# Interface Swaps in a Nanobody against L-Rhamnose Mutarotase

The target was L-rhamnose mutarotase: MQRYGQIIKIKKEKIEEYKELHTKPYEGVCEMIKECNIQNYSIYLFGEYLFAYFEYIGADFEADMAKMARDESTQKWWKVTDPCQISLGYAGQKWLNMEEVFHLD

The starting nanobody, numbered sequentially along its chain, was: QVQLVESGGGMVQPGGSLRLSCAASGFEFQYAAMSWVRRAPGKGPEWVSTIQAVGGYTDYADSVKGRFTISRDNAKNTLYLQMNSLKPEDTALYYCAKLNPMGGGDFAYWGQGTQVTVSS

Modelled complex:
């Protein structure tokens, strides 16, 4: 199992829209996340930043990311969530990985 | 096996135009979000533009909005950057990048870059 802590910036004017979207994600989105071996996925808001945590329990992260990218429900979901976010990575990667400095089971 | 090869750079006068290309292989191009990133002399990487895989959502750095247009041709596995109204501050090595859906870490792949030089 691998743990991921991530950060991204959110457009100030899109904060309420983003929160409302996540009260009921599009059908199939959560199922695809689980099918890609992701569990305990949480997104937190502070100021104009979002923090995510998730655990990856699969064997091939690149293959699971390719499966997620092909999913139609996920593509429709990203079409509405991507405009809310401001990438922090210098390559336009939406979410930027943070260093884990402590873990307790 | 991911390969990205940028081309189309060159020398141009201020106000001129260039079209950059990025030939992609080794992955399902139609499902990957793609970016242009540039590195000016003495500076670190600067994000220029991103195009999403489906839906065609594009986004741009403020410094290039209205002047640059990102596009893709999924049949040719090729990413483009149309650069108009070029300025000396656009001088940089331009890279294309493949992004992963969950972002982060080692998931961006890069080409070798193509040089753009804007000088009077």

All structures and binding outcomes described here were computed predictions, not experimental measurements.

## 1. Tyr31Met, Asn100Lys and Tyr109Arg

In the binder, Tyr31 of CDR1 lay against target Ala69 and Arg70, while in CDR3 Asn100 hydrogen-bonded to target Glu62 and Tyr109 grazed it. Predicted affinity after these swaps was greatly reduced. No reliable pose emerged to explain why, and the starting design remained the incumbent.

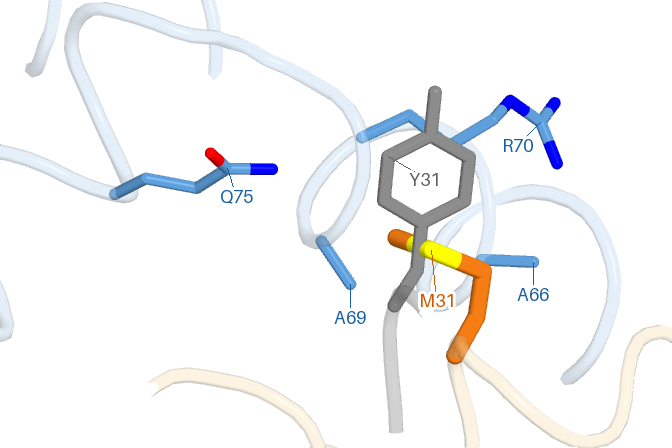
Tyr31Met near target Ala69 and Arg70, with the old side chain gray, the new one orange and target residues blue. Throughout, dashed lines are the polar contacts of just the one model drawn; the text goes by what most predictions agree on, which may be fewer bonds.

## 2. Ser35Lys and Gly103Glu

Ser35 in CDR1 hydrogen-bonded to the backbone of target Ala91, and Gly103 in CDR3 brushed target Gln6 and Trp95. The computed verdict was neutral, so the incumbent stayed. Lys35 kept the bond. Glu103 met target Phe61 and bonded through its backbone to target Gln93, gains perhaps offset by repulsion from target Glu62 and lost packing around target Ala91.

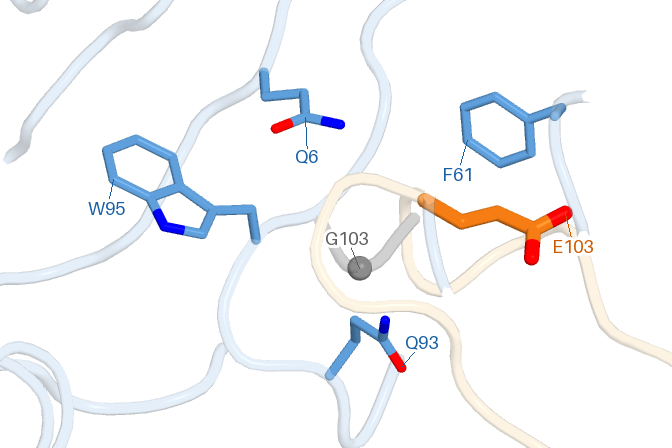
Gly103Glu among target Gln6, Phe61, Gln93 and Trp95.

## 3. Gly104Leu and Tyr109Asn

In CDR3, Gly104 shared a backbone hydrogen bond with target Trp95, and Tyr109 skimmed target Glu62. Once both swaps were made, the modelled interaction was about as strong as in the incumbent, which was retained. Leu104 exchanged the bond for packing against target Tyr4, Phe54, Phe61 and Met65. This hydrophobic burial may have balanced that loss and the loss of framework contacts with target Tyr90.

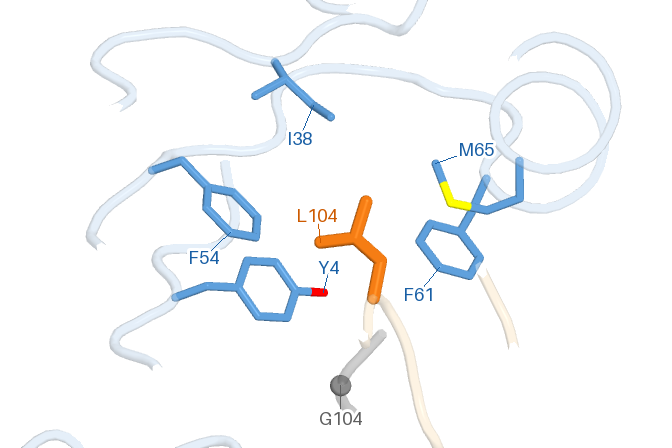
Gly104Leu among target Tyr4, Phe54, Phe61 and Met65, with the old binder superposed on the new pose.

## 4. Gln52Tyr, Val54Gly and Phe107Arg

In CDR2, Gln52 grazed target Asp82 and Lys94, and Val54 rested on target Gln75; Phe107 in CDR3 met target Phe61. On evaluation, the candidate neither helped nor hurt predicted binding and was set aside. Tyr52 packed against target Asp82, possibly compensating as Gly54 and Arg107 largely disengaged.

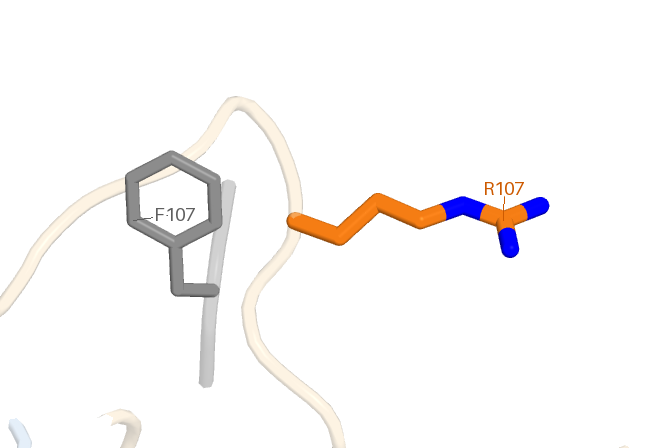
Phe107Arg, with no target residue near enough to draw.

## 5. Val54Tyr, Asn100Ile and Gly105Arg

Val54 contacted target Gln75, Asn100 bonded to target Glu62, and Gly105 in CDR3 had no stable partner. Introducing these swaps raised predicted binding, and the candidate became the incumbent. Tyr54 spread across target Gln75, Trp78 and Lys79 and hydrogen-bonded to target Asp82. Ile100 packed against target Glu62 and Met65, while binder Tyr109 took over the bond to that glutamate. Because Arg105 made only glancing contacts, fuller coverage of the target's helices seemed the likelier cause, although no swap was isolated.

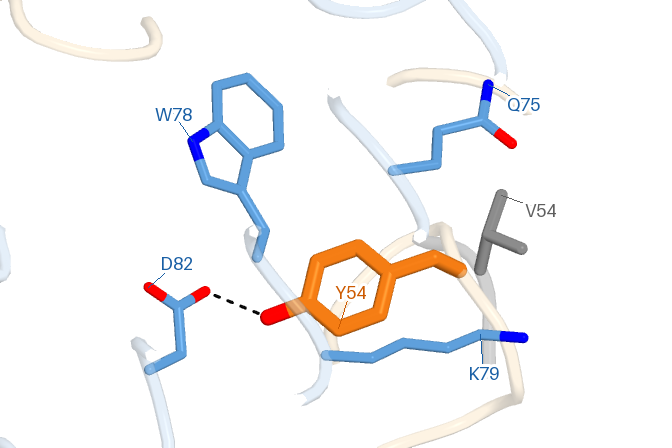
Val54Tyr beside target Gln75, Trp78, Lys79 and Asp82.

## 6. Gln52Gly and Tyr54Lys

Gln52 lightly touched target Asp82, to which Tyr54 bonded while covering target Gln75, Trp78 and Lys79. Expected affinity after the pair fell sharply, and no dependable pose was found. Losing the aromatic ring and placing a positive charge near target Lys79 may both have contributed.

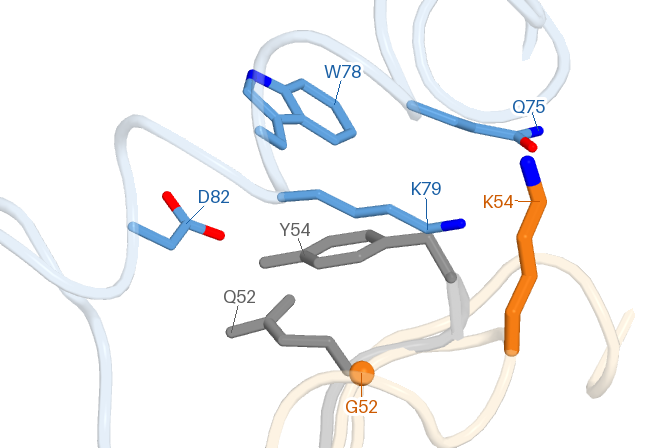
Tyr54Lys and Gln52Gly superposed on the earlier pose, near target Trp78, Lys79 and Asp82.

## 7. Leu99Ser, Pro101Leu and Ala108Tyr

Within CDR3, Leu99 met target Gly92, Pro101 sat against target Met65 and Trp78, and Ala108 brushed target Gln93. The predicted verdict was a large loss. The binder could not be placed with confidence, but removing the rigid proline may have disturbed the loop's shape.

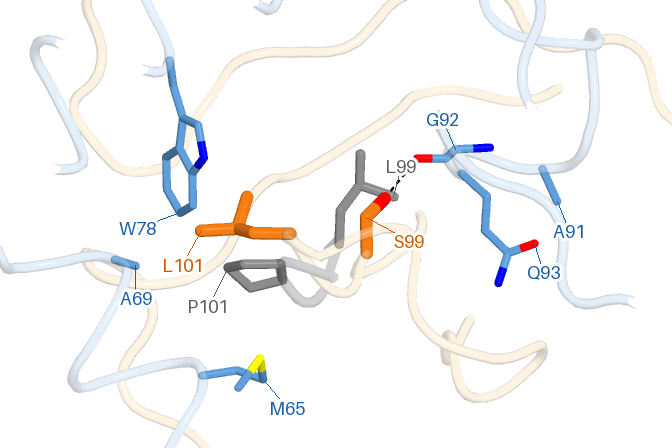
Pro101Leu and Leu99Ser with target Met65, Trp78 and Gly92.

## 8. Tyr31Leu and Gly104Asp

Tyr31 leaned on target Ala69 and Arg70, while Gly104 skimmed target Gln6, Trp95 and Asn97. With both replaced, the modelled interaction was severely undermined, leaving no trustworthy pose. Leucine at 104 had found a hydrophobic patch, which a charged aspartate would presumably suit poorly.

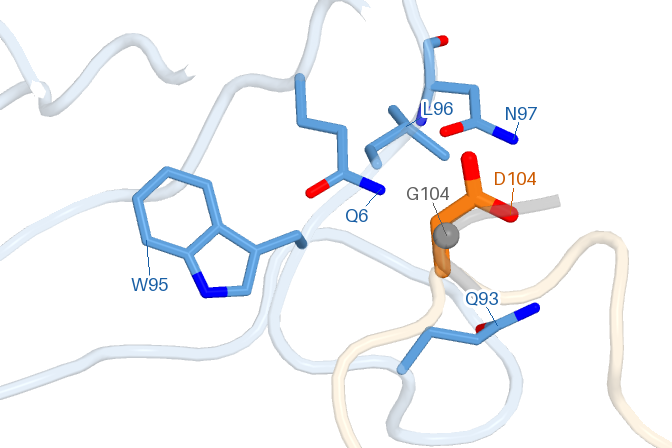
Gly104Asp superposed on the earlier pose, near target Gln6, Trp95 and Asn97.

## 9. Gly103Arg and Arg105Gly

The Gly103 backbone bonded to target Asn97, and Arg105 grazed target Gln93 and Asn97. Evaluated together, the swaps helped predicted binding and were carried forward. Arg103 kept the backbone bond, lay against target Phe61 and hydrogen-bonded to target Tyr4. The restored Gly105 paired with the backbone of target Trp95. Arginine's long side chain seemed better used at 103, with glycine letting the two backbones approach, but the effects could not be separated.

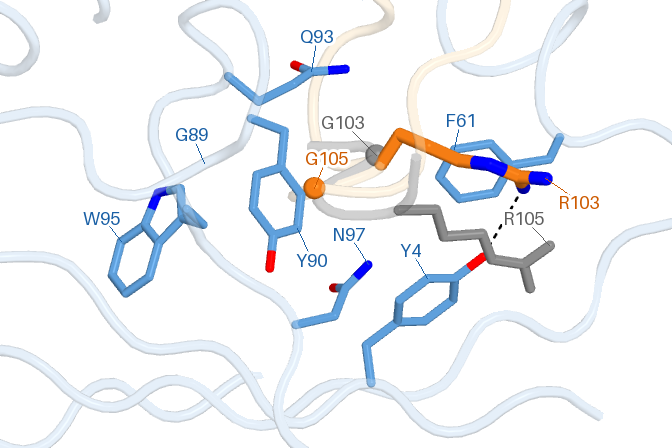
Arg105Gly and Gly103Arg with target Tyr4, Phe61, Trp95 and Asn97.

## 10. Tyr54Phe and Pro101Leu

Tyr54 covered target Trp78 and Lys79 and bonded to target Asp82; Pro101 contacted target Met65 and Trp78. Introducing the pair greatly lowered computed binding, and the pose became uncertain. Either the missing hydroxyl or the missing proline ring could have been responsible.

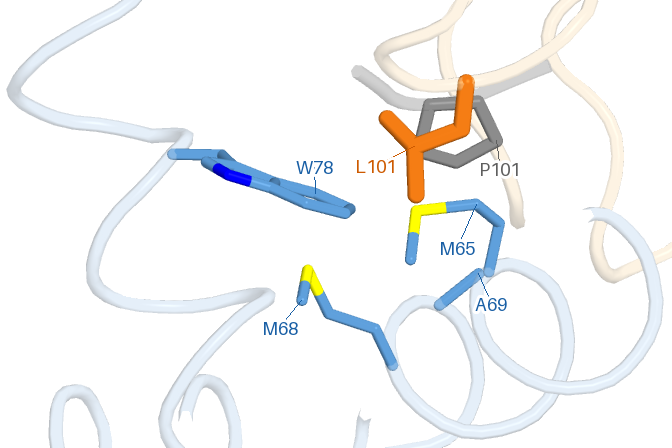
Pro101Leu near target Met65, Met68, Ala69 and Trp78.

## 11. Tyr31Asp and Phe107Ser

Tyr31 rested on target Ala69 and Arg70, while Phe107 only brushed target Tyr90 and Gln93. Predicted affinity afterwards was essentially unchanged, and the incumbent stood. Asp31 formed a salt bridge with target Arg70 as binder Glu28 lost its own, apparently an even exchange. Ser107 remained peripheral.

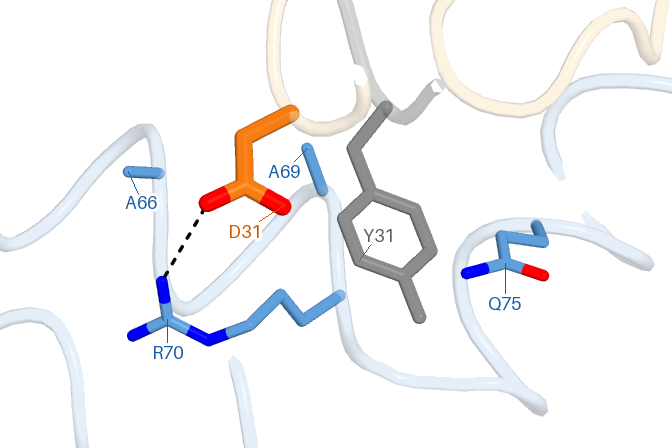
Tyr31Asp beside target Ala66, Ala69 and Arg70.

## 12. Ile100Tyr and Pro101Ile

Ile100 nestled against target Phe61, Glu62 and Met65, and Pro101 against target Met65 and Trp78. The computed verdict was a heavy loss. Tyr100 bonded to target Glu62 but gave up isoleucine's packing. Ile101 kept proline's partners, so any cost there probably lay in loop conformation.

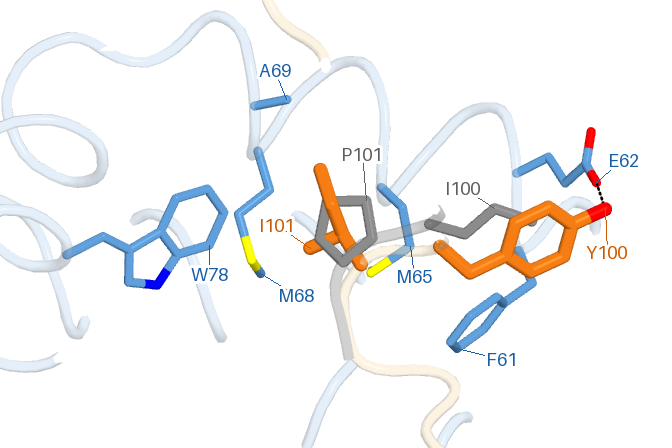
Pro101Ile and Ile100Tyr with target Phe61, Glu62, Met65 and Trp78.

## 13. Ile100Tyr, Gly104Ala and Phe107Glu

Ile100 contacted target Phe61, Glu62 and Met65, the Gly104 backbone bonded to target Gln93, and Phe107 skimmed target Tyr90 and Gln93. Once these were swapped, the predicted interaction was weakened. Tyr100 held target Glu62 but left target Phe61 and Met65, Ala104 met target Tyr4 and Phe61, and Glu107 found no lasting partner. Reduced packing at 100 and the loss of binder Gly105's bond to target Trp95 were plausible causes.

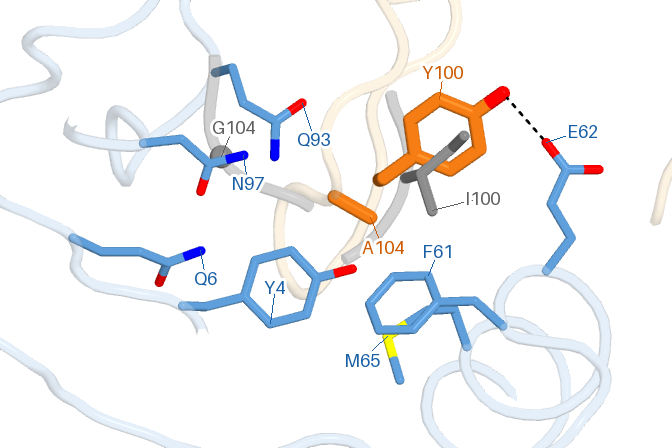
Ile100Tyr and Gly104Ala with target Tyr4, Phe61, Glu62 and Gln93.

## 14. Ser35Asn and Asp106Thr

Ser35 bonded to the backbone of target Ala91, and Asp106 in CDR3 to target Asn97. On evaluation, this candidate badly hurt predicted binding and yielded no reliable pose. Both bonds may have been disturbed, although position 35 had earlier tolerated lysine.

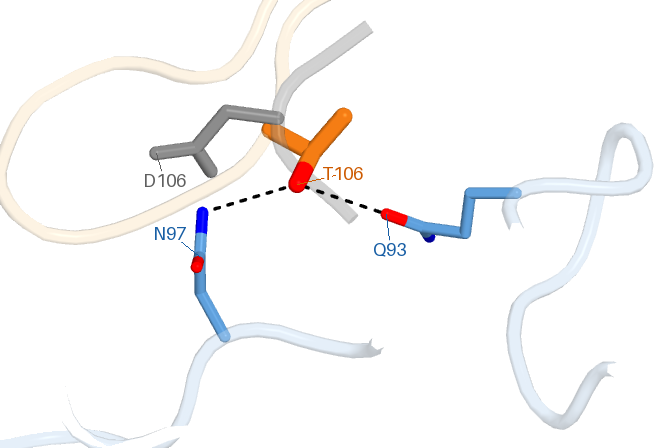
Asp106Thr near target Gln93 and Asn97.

## 15. Tyr57Trp and Met102Ile

Tyr57 in CDR2 lay on target Pro83, and Met102 in CDR3 reached among target Ile38, Tyr41, Phe54, Met65 and Met68. Introducing the swaps lowered expected binding. Trp57 kept its contact and added target Lys94, whereas Ile102 lost target Ile38, Tyr41 and Met68. The shorter, branched side chain probably underfilled this hydrophobic pocket.

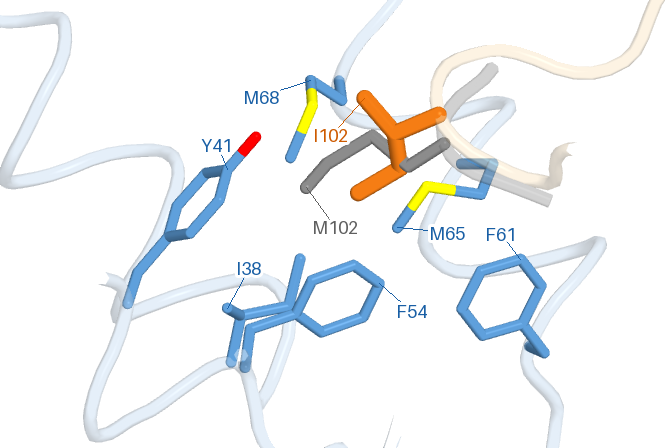
Met102Ile among target Ile38, Tyr41, Phe54, Met65 and Met68.

## 16. Tyr54Ala, Gly104Ala and Phe107Asn

Tyr54 engaged target Trp78, Lys79 and Asp82, while Gly104 bonded to target Gln93 and Phe107 grazed it. Modelled affinity after these swaps was much reduced. Ala104 and Asn107 found hydrogen bonds to target Asn97 and Gln93, respectively, but Ala54 scarcely reached the target, and binder Arg103 and Gly105 lost backbone bonds. These losses presumably outweighed the gains.

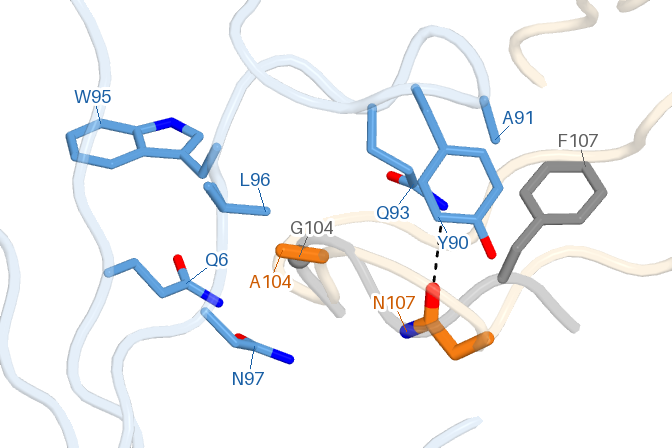
Gly104Ala and Phe107Asn with target Gln93, Trp95, Leu96 and Asn97.

## 17. Gln52Glu and Leu99Asn

Gln52 brushed target Asp82 and Lys94, and Leu99 packed against target Ala91 and Gln93. The predicted verdict was a gain, making this candidate the incumbent. Glu52 lay against target Asp82 despite their like charges, and Asn99 retained target Gln93. Framework Pro45 and Trp47 gained contacts with target Ala91 and Ser87, respectively, and Tyr54 bonded to the backbone of target Ala69, while Ser35 lost its bond. The swapped residues' own contacts did not explain the gain, which may have reflected these wider adjustments.

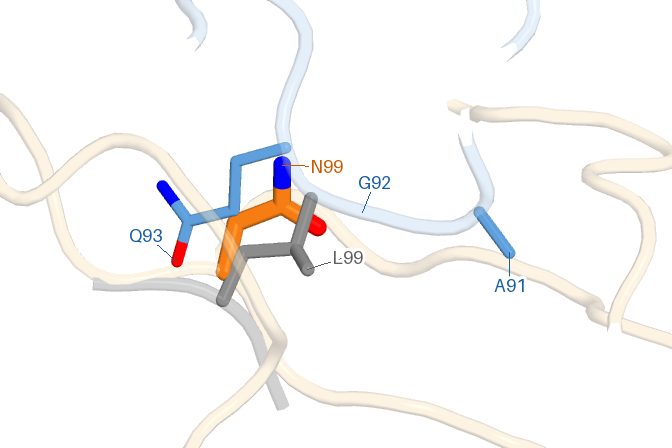
Leu99Asn beside target Ala91, Gly92 and Gln93.

## 18. Tyr54Phe and Gly104Ala

Tyr54 bonded to target Ala69 and covered target Gln75 and Trp78; the Gly104 backbone bonded to target Asn97. Once both swaps were made, the computed interaction was greatly weakened, with no credible pose. Removing the hydroxyl or crowding the loop with a methyl group could each have contributed.

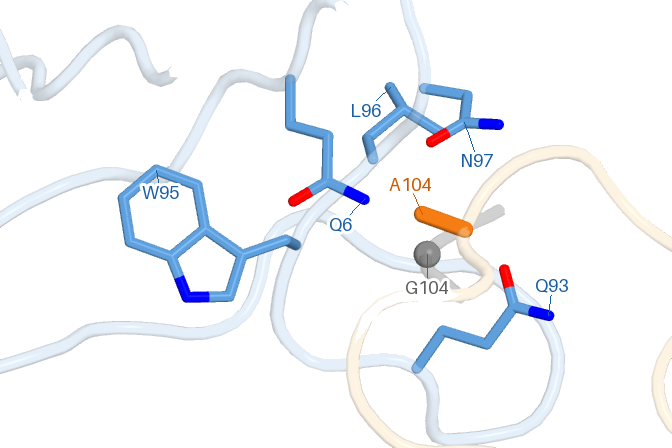
Gly104Ala near target Gln6, Trp95 and Asn97.

## 19. Tyr54Gly and Ile100Tyr

Tyr54 engaged target Ala69, Gln75 and Trp78, and Ile100 lay against target Phe61, Glu62 and Met65. Evaluated together, the swaps severely hurt predicted binding. Gly54 had no stable contact, Tyr100 retained only target Glu62, and the binder shifted, probably because its hold on the helices had loosened at both positions.

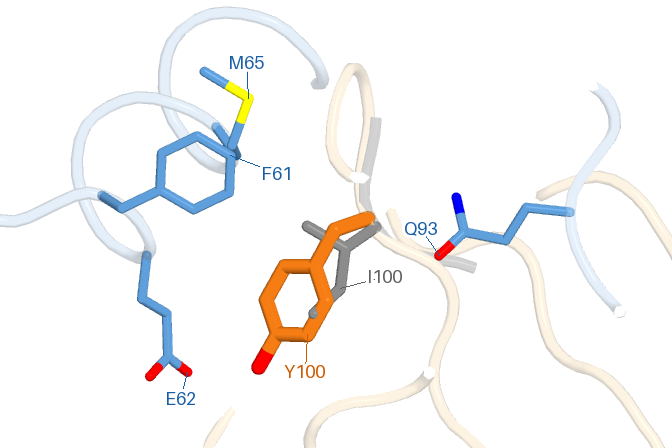
Ile100Tyr with target Phe61, Glu62, Met65 and Gln93.

## The final design and the target's preferences

Candidate 17 ranked best overall, with predicted binding far better than that of the starting design. It carried Gln52Glu, Val54Tyr, Leu99Asn, Asn100Ile and Gly103Arg, and its interface was modelled with confidence.

Its sequence was: QVQLVESGGGMVQPGGSLRLSCAASGFEFQYAAMSWVRRAPGKGPEWVSTIEAYGGYTDYADSVKGRFTISRDNAKNTLYLQMNSLKPEDTALYYCAKNIPMRGGDFAYWGQGTQVTVSS

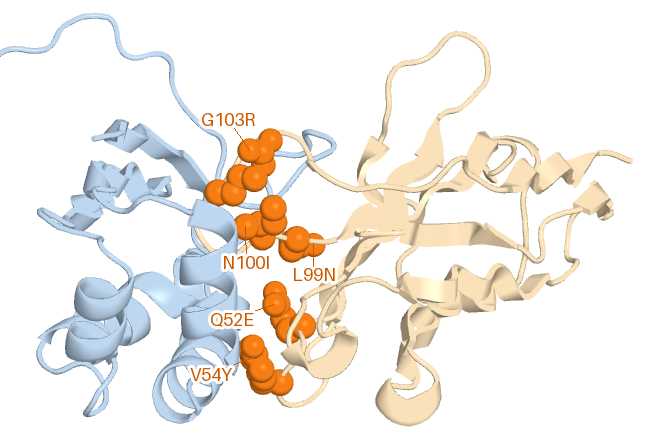
The final complex, with the target pale blue, the binder pale orange and side chains that differ from the start as orange spheres.

Because every candidate combined swaps, preferences at single positions remained inferences. The predictions favored a hydrophobic CDR3 core: isoleucine at 100 against target Phe61 and Met65, proline at 101 against target Trp78, and a long, flexible methionine at 102 in the pocket. Beyond it, they favored arginine at 103 and glycines at 104 and 105, whose backbones bonded along target Gln93, Trp95 and Asn97. In CDR2, they favored tyrosine at 54, which supplied both a ring and a hydroxyl. Glu52 and Asn99 were supported only as a pair.

Binder position 107 tolerated polar replacements, and position 31 accepted aspartate opposite target Arg70. The predictions disfavored candidates that replaced Tyr54, Pro101 or Met102, put tyrosine or lysine at 100, put alanine or aspartate at 104, or combined Ser35Asn with Asp106Thr.